# Side-chain replacements in a minibinder against a four-helix bundle protein

The target was a four-helix bundle protein from Bacteroidota.

Target sequence: MAFFRFQDLRVYQKTMEFVTWASRIAEGHYSNGQGQIISNKLVDASLAIASSIAEGSAAPKPIFIEHLKQAKAHVRECVVLTELMLSLKLLNERNYEYAYSMLSEIIRMIGGLITSLSKDVDETPRNKQDNEQENDINV

Starting binder sequence: NSLTEDEQLQIFIELMMSFFRSAAAGKKEAAKASRRRLKAFVSDDNVSPALVKIYRKFFGGNAGSASALDDDDDLDDDDLDDLFDLDLQ

This is the structural model for those sequences.
């Protein structure tokens, strides 16, 4: 198990693959202009996906779900930014389709995790409490 | 005081992201407010024609029927639901 537990999450690992890709796109636009502005925003949005997952993973499951919803919003920001880059001819169609494929996979992973966590919150808080213990916090 | 092209682009991206983020979250009133601000921003004479063209690409499919930037301020709730289909996930 990694020292930081979120590093074991596959959705985090896939997100960091996208962050790496976005960073290489930004490197390709590093001379001034519209490309640098938009690709820097893309990198920022991609990092926000990762940080939302990481921060949420340390929280109780209902709060984790809220951070995952924010991560989904940041995935959609990346979709908008890559589509804008395509419209401005700052990405070719092949790179856009690659980005869209990775972002689609990431948002599906987030959605599946939200669904799994929602069932645990509603039905079996005792099982989660076995791991965490900390049901001595009063409501 | 006119905004530089870089400042215009940063504001445009922020408003676009605010709109799509709100729409994706199902926050219909926030999405409508963001689109209104975006429309007002691109209606300024000082804004680059390239940004106006991109705005039209994203928001002016059928809505360009009125004046170019004076589309109705209200998106249909169905239009917002169709953008992202969040409830279907």
């Amino acid at each position: 198990m990694a020292f930081f537990r979120f590093q074991d999450l596959r959705v985090y690992q896939k997100t960091m693959e996208f962050v790496t890709w976005a960073s290489r796109i930004a490197e390709g636009h590093y001379s001034n202009g519209q490309g640098q502005i938009i690709s820097n925003k893309l990198v920022d949005a991609s990092l926000a996906i990762a940080s939302s997952i990481a921060e949420g993973s340390a929280a109780p499951k209902p709060i984790f779900i809220e951070h995952l919803k924010q991560a989904k919003a940041h995935v959609r920001e990346c979709v908008v930014l890559t589509e804008l880059m395509l419209s401005l001819k700052l990405l070719n169609e092949r790179n856009y389709e690659y980005a869209y494929s990775m972002l689609s996979e990431i948002i599906r992973m987030i959605g599946g995790l939200i669904t799994s966590l929602s069932k645990d919150v509603d039905e079996t808080p005792r099982n989660k409490q076995d791991n965490e213990q900390e049901n001595d916090i009063n409501v | 005081n006119s905004l530089t092209e870089d400042e215009q682009l940063q504001i445009f991206i922020e408003l676009m992201m605010s709109f799509f983020r709100s729409a994706a979250a199902g926050k219909k009133e926030a999405a409508k407010a963001s689109r209104r601000r975006l429309k007002a921003f691109v209606s300024d004479d000082n804004v680059s024609p390239a940004l106006v063209k991109i705005y039209r690409k994203f928001f002016g499919g059928n809505a360009g029927s009125a004046s170019a930037l004076d589309d109705d301020d209200d998106l249909d709730d169905d239009d917002l639901d169709d953008l992202f289909d969040l409830d279907l996930q």

All structures and outcomes described here were computed predictions, and none was tested by experiment.

## 1. Tyrosine at position 57

The starting binder served as the first reference, the design against which a variant was judged. It could not be placed reliably on the target, so the contacts of its Lys57, in helix 3, were unknown. When tyrosine in place of Lys57 was modeled, the complex was destabilized. The placement remained uncertain and offered no explanation, and lysine was kept.

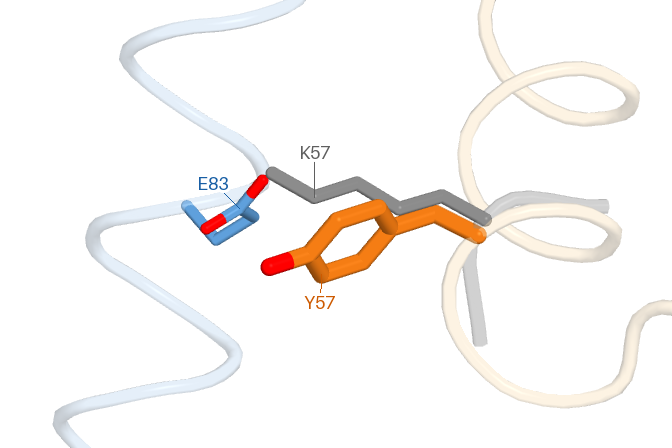
Tyrosine (orange) in place of binder Lys57 (gray) near target Glu83 (blue), with the old binder overlaid on the new pose. Each close-up shows one of several predicted models, with close polar atoms joined by dashes; only those that persist from model to model count as bonds in the text.

## 2. Tryptophan at position 13 and glutamine at position 57

This variant carried tryptophan in place of Ile13, in helix 1, and glutamine in place of Lys57, neither position having known contacts. Its predicted binding was diminished. With no dependable pose, the added bulk and the lost charge could not be weighed separately, and both replacements were dropped.

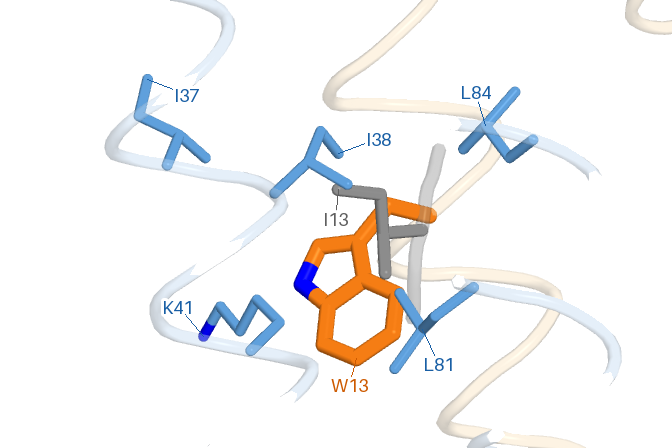
Tryptophan in place of binder Ile13, with target Ile37, Ile38, Lys41, Leu81 and Leu84.

## 3. Arginine at position 24

The partners of binder Ala24, in helix 1, were likewise undefined. With arginine in its place, the binder was expected to bind less tightly. A long side chain may have been hard to accommodate, but the model was too uncertain to show this, and alanine stayed.

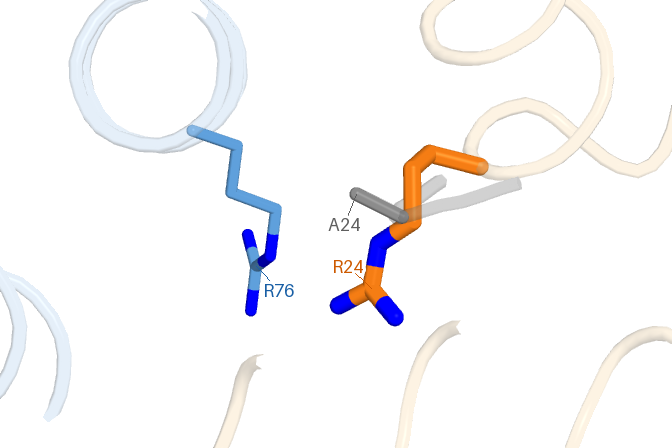
Arginine in place of binder Ala24, with target Arg76.

## 4. Aspartate at positions 9 and 84

Two changes were made at binder sites with no established contacts: aspartate in place of Leu9, in helix 1, and of Phe84, in helix 4. The predicted outcome was a decline in binding, and the pair was discarded. Trading hydrophobic surface for charge was a plausible cause, although no reliable structure supported it.

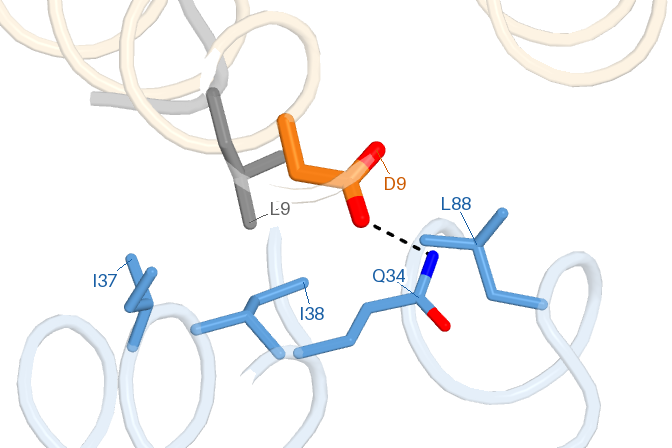
Aspartate in place of binder Leu9, with target Gln34, Ile37, Ile38 and Leu88.

## 5. Arginine at position 89

Gln89 ended the binder's terminal loop and had no assignable partner. In the presence of arginine in place of Gln89, modeled binding appeared essentially unaffected. The extra positive charge left the pose unresolved, and the reference stood.

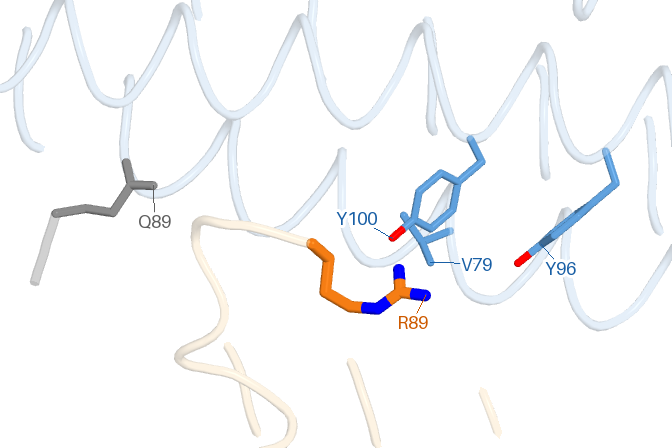
Arginine in place of binder Gln89 near target Val79, Tyr96 and Tyr100, with the old binder overlaid on the new pose.

## 6. Arginine at position 10 and tryptophan at position 84

Neither Gln10, in binder helix 1, nor Phe84 had contacts that could be trusted. When arginine in place of Gln10 and tryptophan in place of Phe84 were modeled, the complex was about as stable as before. The binder still lacked a definite position, and neither replacement was retained.

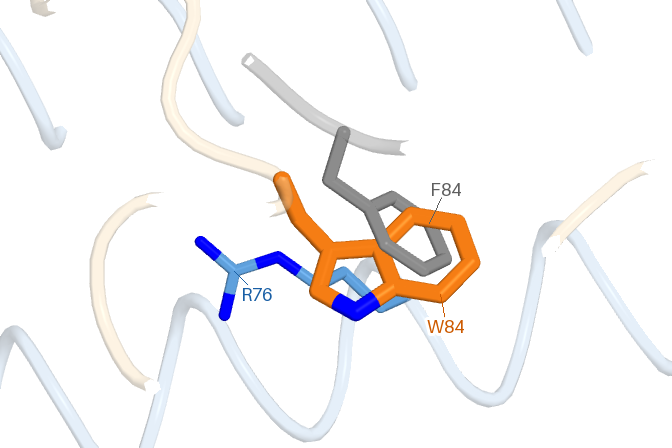
Tryptophan in place of binder Phe84, with target Arg76.

## 7. Tyrosine at position 20

The next variant had tyrosine in place of Phe20, a helix 1 residue whose contacts were unknown. Predicted binding was greatly enhanced, and this variant became the reference.

The binder now took up a well-defined position, with Tyr20 lying against target Arg76 and Glu77. Tyrosine differs from phenylalanine only by a hydroxyl group. Its ring could cover the nonpolar stems of these charged side chains, while the polar tip probably suited their surroundings better, although no specific hydrogen bond was identified.

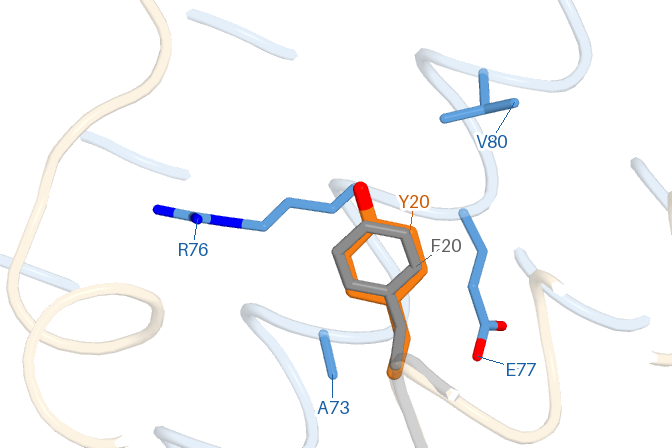
Tyrosine in place of binder Phe20 near target Ala73, Arg76, Glu77 and Val80, with the old binder overlaid on the new pose.

## 8. Isoleucine at position 9

In the new reference, binder Leu9 rested against target Gln34, Ile37, Ile38 and Leu84. With isoleucine in place of Leu9, the binder was expected to bind far more tightly, and the replacement was carried forward.

Ile9 touched only target Gln34 and Ile38, but binder Gln10 now reached target Ile37, and binder Ala50 met target Leu88. Since the two isomers are similarly hydrophobic, the gain may have reflected a resettling of the binder more than a need for isoleucine itself.

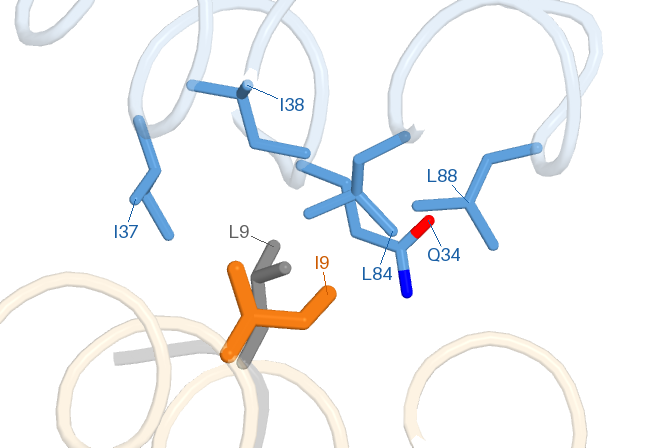
Isoleucine in place of binder Leu9, with target Gln34, Ile37, Ile38, Leu84 and Leu88.

## 9. Arginine at position 57

Binder Lys57 lay against target Glu83 and formed a salt bridge with it. One change was made, arginine in place of Lys57, and the computed outcome was no appreciable difference in binding. Arginine reproduced both interactions, suggesting that either long, positive side chain would serve. The reference kept its lysine.

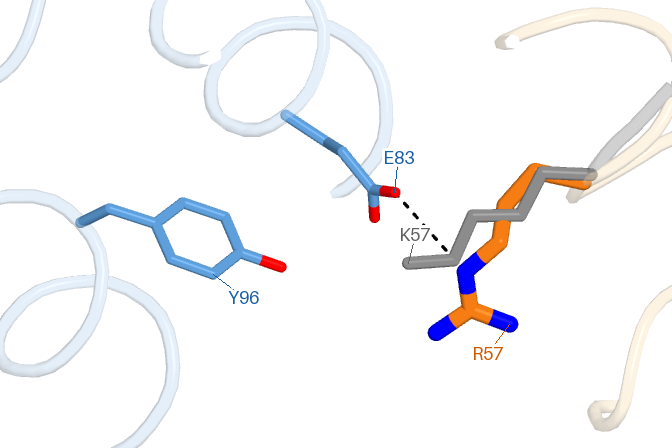
Arginine in place of binder Lys57, with target Glu83 and Tyr96.

## 10. Isoleucine at position 24

The methyl group of binder Ala24 sat against target Gln70. In the presence of isoleucine in place of Ala24, predicted binding appeared sharply diminished. The binder lost its defined pose, and the variant was set aside. As with arginine earlier, the larger side chain probably did not fit where helix 1 approached the target closely.

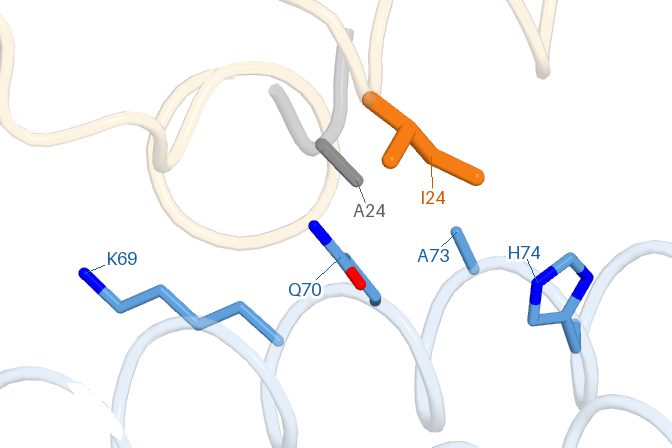
Isoleucine in place of binder Ala24, with target Lys69, Gln70, Ala73 and His74.

## 11. Asparagine at position 57

This variant put asparagine in place of Lys57, the binder's salt-bridge partner for target Glu83. When it was modeled, the complex was strongly destabilized, so lysine remained.

The short, neutral asparagine only grazed Glu83. Elsewhere, binder Ile13 gained contact with target Leu84, while binder Gln10 parted from target Ile37. Given that arginine had been tolerated, loss of the charge pair was the likeliest cause.

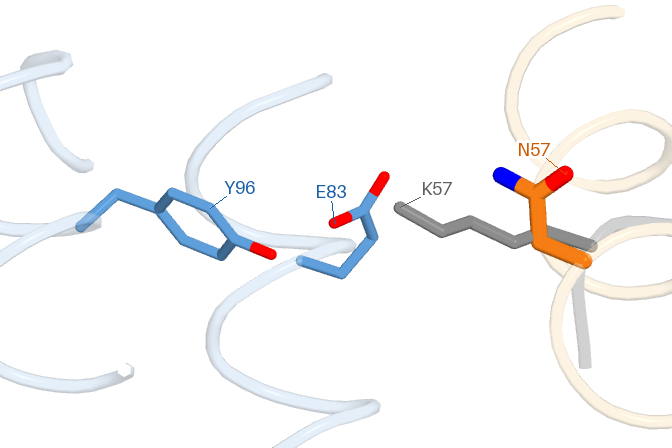
Asparagine in place of binder Lys57, with target Glu83 and Tyr96.

## 12. Valine at position 12 and threonine at position 87

Binder Phe12, in helix 1, brushed target Val80, and binder Asp87, in the terminal loop, formed a salt bridge with target Arg76. In the variant with valine in place of Phe12 and threonine in place of Asp87, predicted binding was greatly diminished.

Neither new residue held a consistent contact with the target, and neither was kept. The broken salt bridge may have been responsible, or the missing ring may have supported the binder's own fold, but the two effects were not separated.

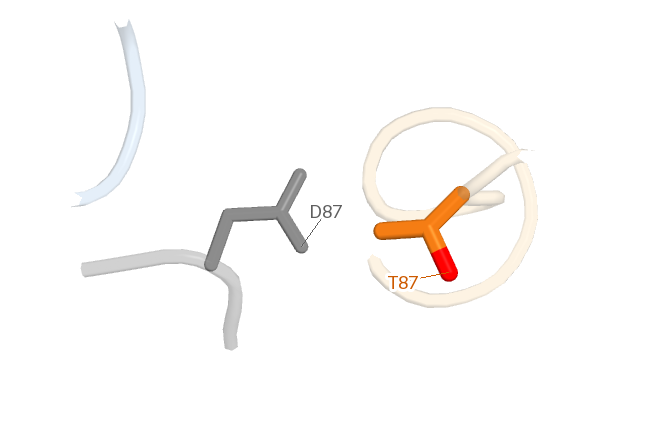
Threonine in place of binder Asp87, with the old binder overlaid on the new pose and no target residue near enough to draw.

## 13. Glutamate at position 57

The reference still paired binder Lys57 with target Glu83. With glutamate in place of Lys57, the binder was expected to bind far less tightly. It could no longer be positioned with confidence, and the replacement was rejected. Two facing carboxylates would presumably repel each other, consistent with a preference for positive charge here.

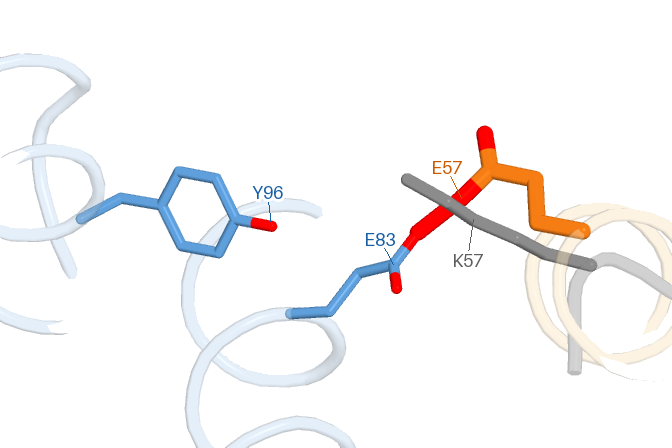
Glutamate in place of binder Lys57, with target Glu83 and Tyr96.

## 14. Methionine at position 48 and isoleucine at position 88

Two changes were made at binder loop positions that had no lasting contact with the target: methionine in place of Ser48 and isoleucine in place of Leu88. The predicted outcome was an improvement in binding, and the variant became the reference.

Binder Met48 settled against target Leu88, while binder Ile88 made only glancing contact with target Gly111. The long methionine side chain plausibly extended the hydrophobic interface, but neither replacement was examined alone, so the credit belonged to the pair.

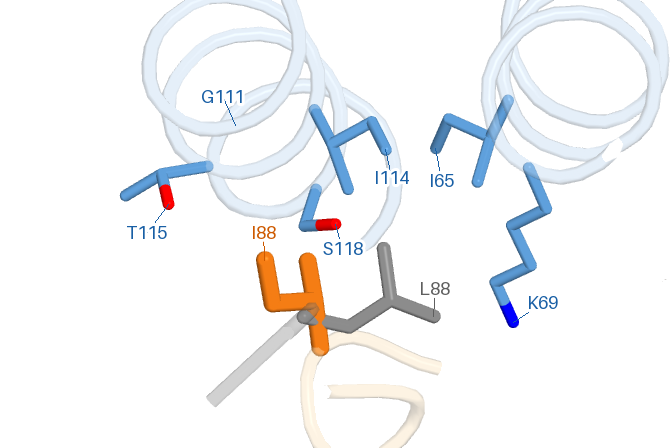
Isoleucine in place of binder Leu88, with target Ile65, Lys69, Gly111, Ile114, Thr115 and Ser118.

## 15. Leucine at position 9

Binder Ile9 contacted target Gln34 and Ile38. In the presence of leucine in place of Ile9, which restored the starting residue, computed binding appeared largely unaffected, and isoleucine was retained.

Leucine touched the same target residues. The contacts did not explain why this exchange had mattered so much earlier, though the intervening loop replacements may have made the pose less sensitive to side-chain shape here.

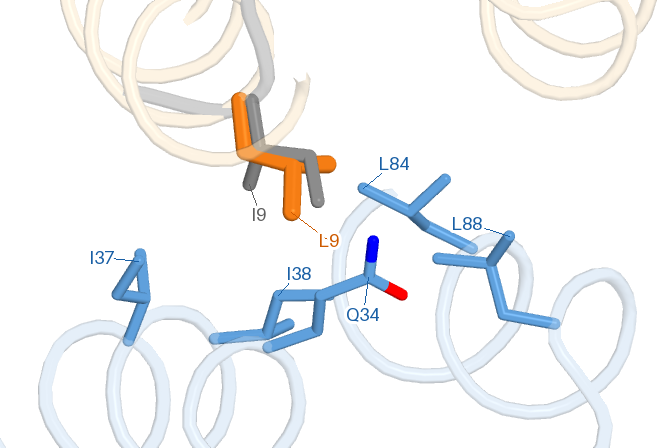
Leucine in place of binder Ile9, with target Gln34, Ile37, Ile38, Leu84 and Leu88.

## 16. Phenylalanine at position 16

Met16, in binder helix 1, nestled among target Glu77, Val80 and Leu81. When phenylalanine in place of Met16 was modeled, the complex was destabilized, and methionine stayed.

The ring kept the same neighbors, and binder Phe59 gained contact with target Val80, but binder Met48 came away from target Leu88. The rigid ring may have shifted the binder at a site to which flexible methionine could adapt.

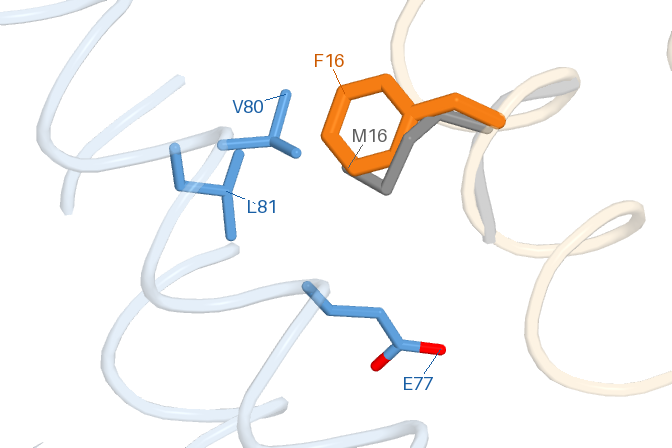
Phenylalanine in place of binder Met16, with target Glu77, Val80 and Leu81.

## 17. Methionine at position 13 and glycine at position 54

Binder Ile13 bore on target Ile38, Lys41 and Leu81, and binder Ile54, in helix 3, on target Glu83 and Leu84. The variant carried methionine in place of Ile13 and glycine in place of Ile54; its predicted binding was severely diminished.

No reliable pose remained, and both isoleucines were kept. Glycine removes a packing side chain and tends to weaken helices, which made it a likely contributor, although a cost from methionine could not be excluded.

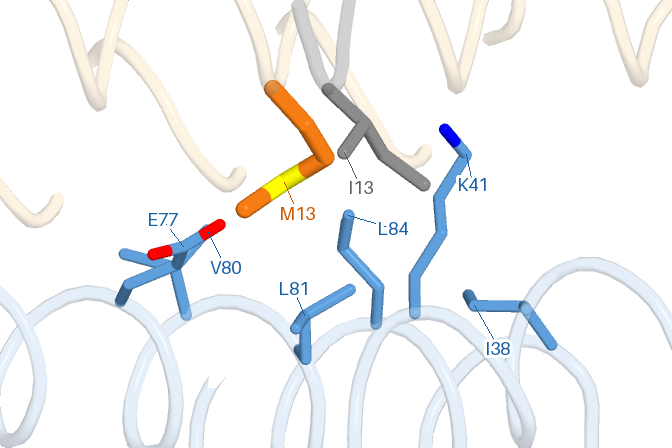
Methionine in place of binder Ile13, with target Ile38, Lys41, Glu77, Val80, Leu81 and Leu84.

## 18. Valine at position 84

Binder Phe84 leaned on target Arg76 and made backbone hydrogen bonds to target Lys72 and Arg76. With valine in place of Phe84, the binder was expected to bind less tightly, and the reference was unchanged.

Only the hydrogen bond to Arg76 survived. A broad aromatic ring probably covered the arginine and steadied the neighboring backbone in a way that the smaller valine could not.

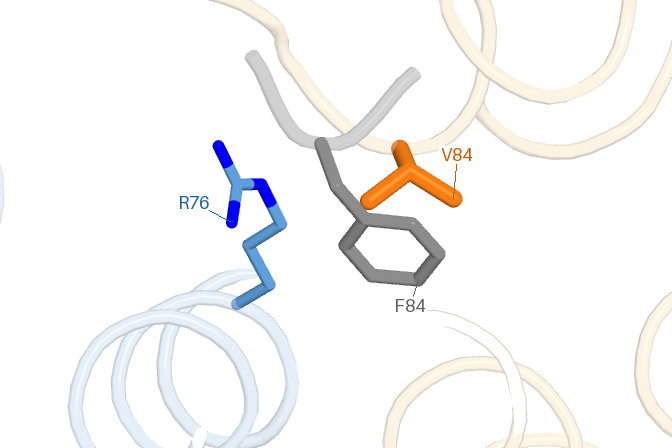
Valine in place of binder Phe84, with target Arg76.

## 19. Tyrosine at positions 9 and 16

The binder received tyrosine in place of Ile9, which touched target Gln34 and Ile38, and in place of Met16, which touched target Glu77, Val80 and Leu81. The computed outcome was a steep decline in binding.

The placement became uncertain, and the variant was dropped. Bulky rings with polar tips probably fitted this largely aliphatic surface poorly, but the share of each was unknown.

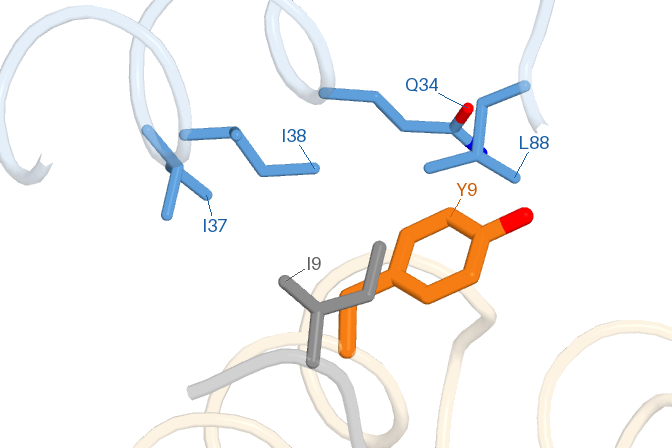
Tyrosine in place of binder Ile9, with target Gln34, Ile37, Ile38 and Leu88.

## The final design and the target's preferences

The best design was variant 14, which was predicted to bind far better than the starting binder, through a confidently modeled interface. It carried isoleucine in place of Leu9, tyrosine in place of Phe20, methionine in place of Ser48 and isoleucine in place of Leu88.

Final binder sequence: NSLTEDEQIQIFIELMMSFYRSAAAGKKEAAKASRRRLKAFVSDDNVMPALVKIYRKFFGGNAGSASALDDDDDLDDDDLDDLFDLDIQ

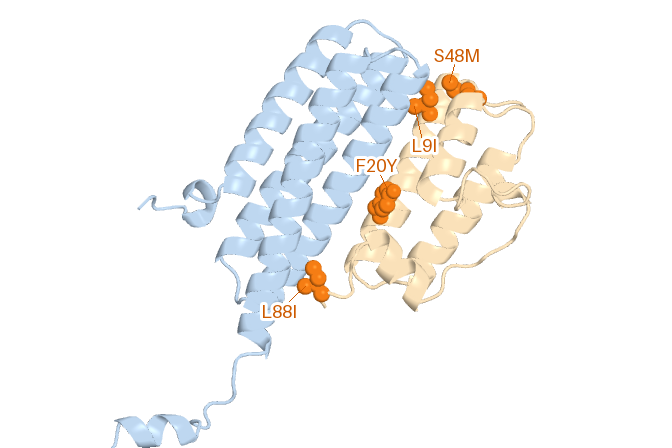
The whole final complex, with the target in pale blue, the binder in pale orange and the side chains that differ from the start as orange spheres.

The predictions favored an interface built mainly on binder helix 1. Its aliphatic residues, isoleucine or leucine at position 9, Ile13 and Met16, covered the target surface around Ile38, Val80 and Leu81. Tyrosine at position 20, which first gave a defined pose, finally lay against target Ala73, Arg76, Glu77 and Val80, and a small residue was preferred at position 24. Binder Glu5 also hydrogen-bonded to target Gln34, and binder Arg21 formed a salt bridge with target Glu77, though neither was varied.

Beyond that helix, the models favored nonpolar side chains at binder positions 48, 50, 51, 54 and 58, along the target stretch from Val79 to Leu88. They also favored lysine or arginine at position 57, opposite target Glu83, and an aromatic ring at position 84, against target Arg76.

The predictions argued against bulk at position 24, aromatic rings at position 16, neutral or acidic residues at position 57 and a small side chain at position 84. On the weaker evidence of paired replacements, they also discouraged aspartate or tyrosine at position 9, glycine at position 54, and giving up binder Phe12, Ile13 or Asp87.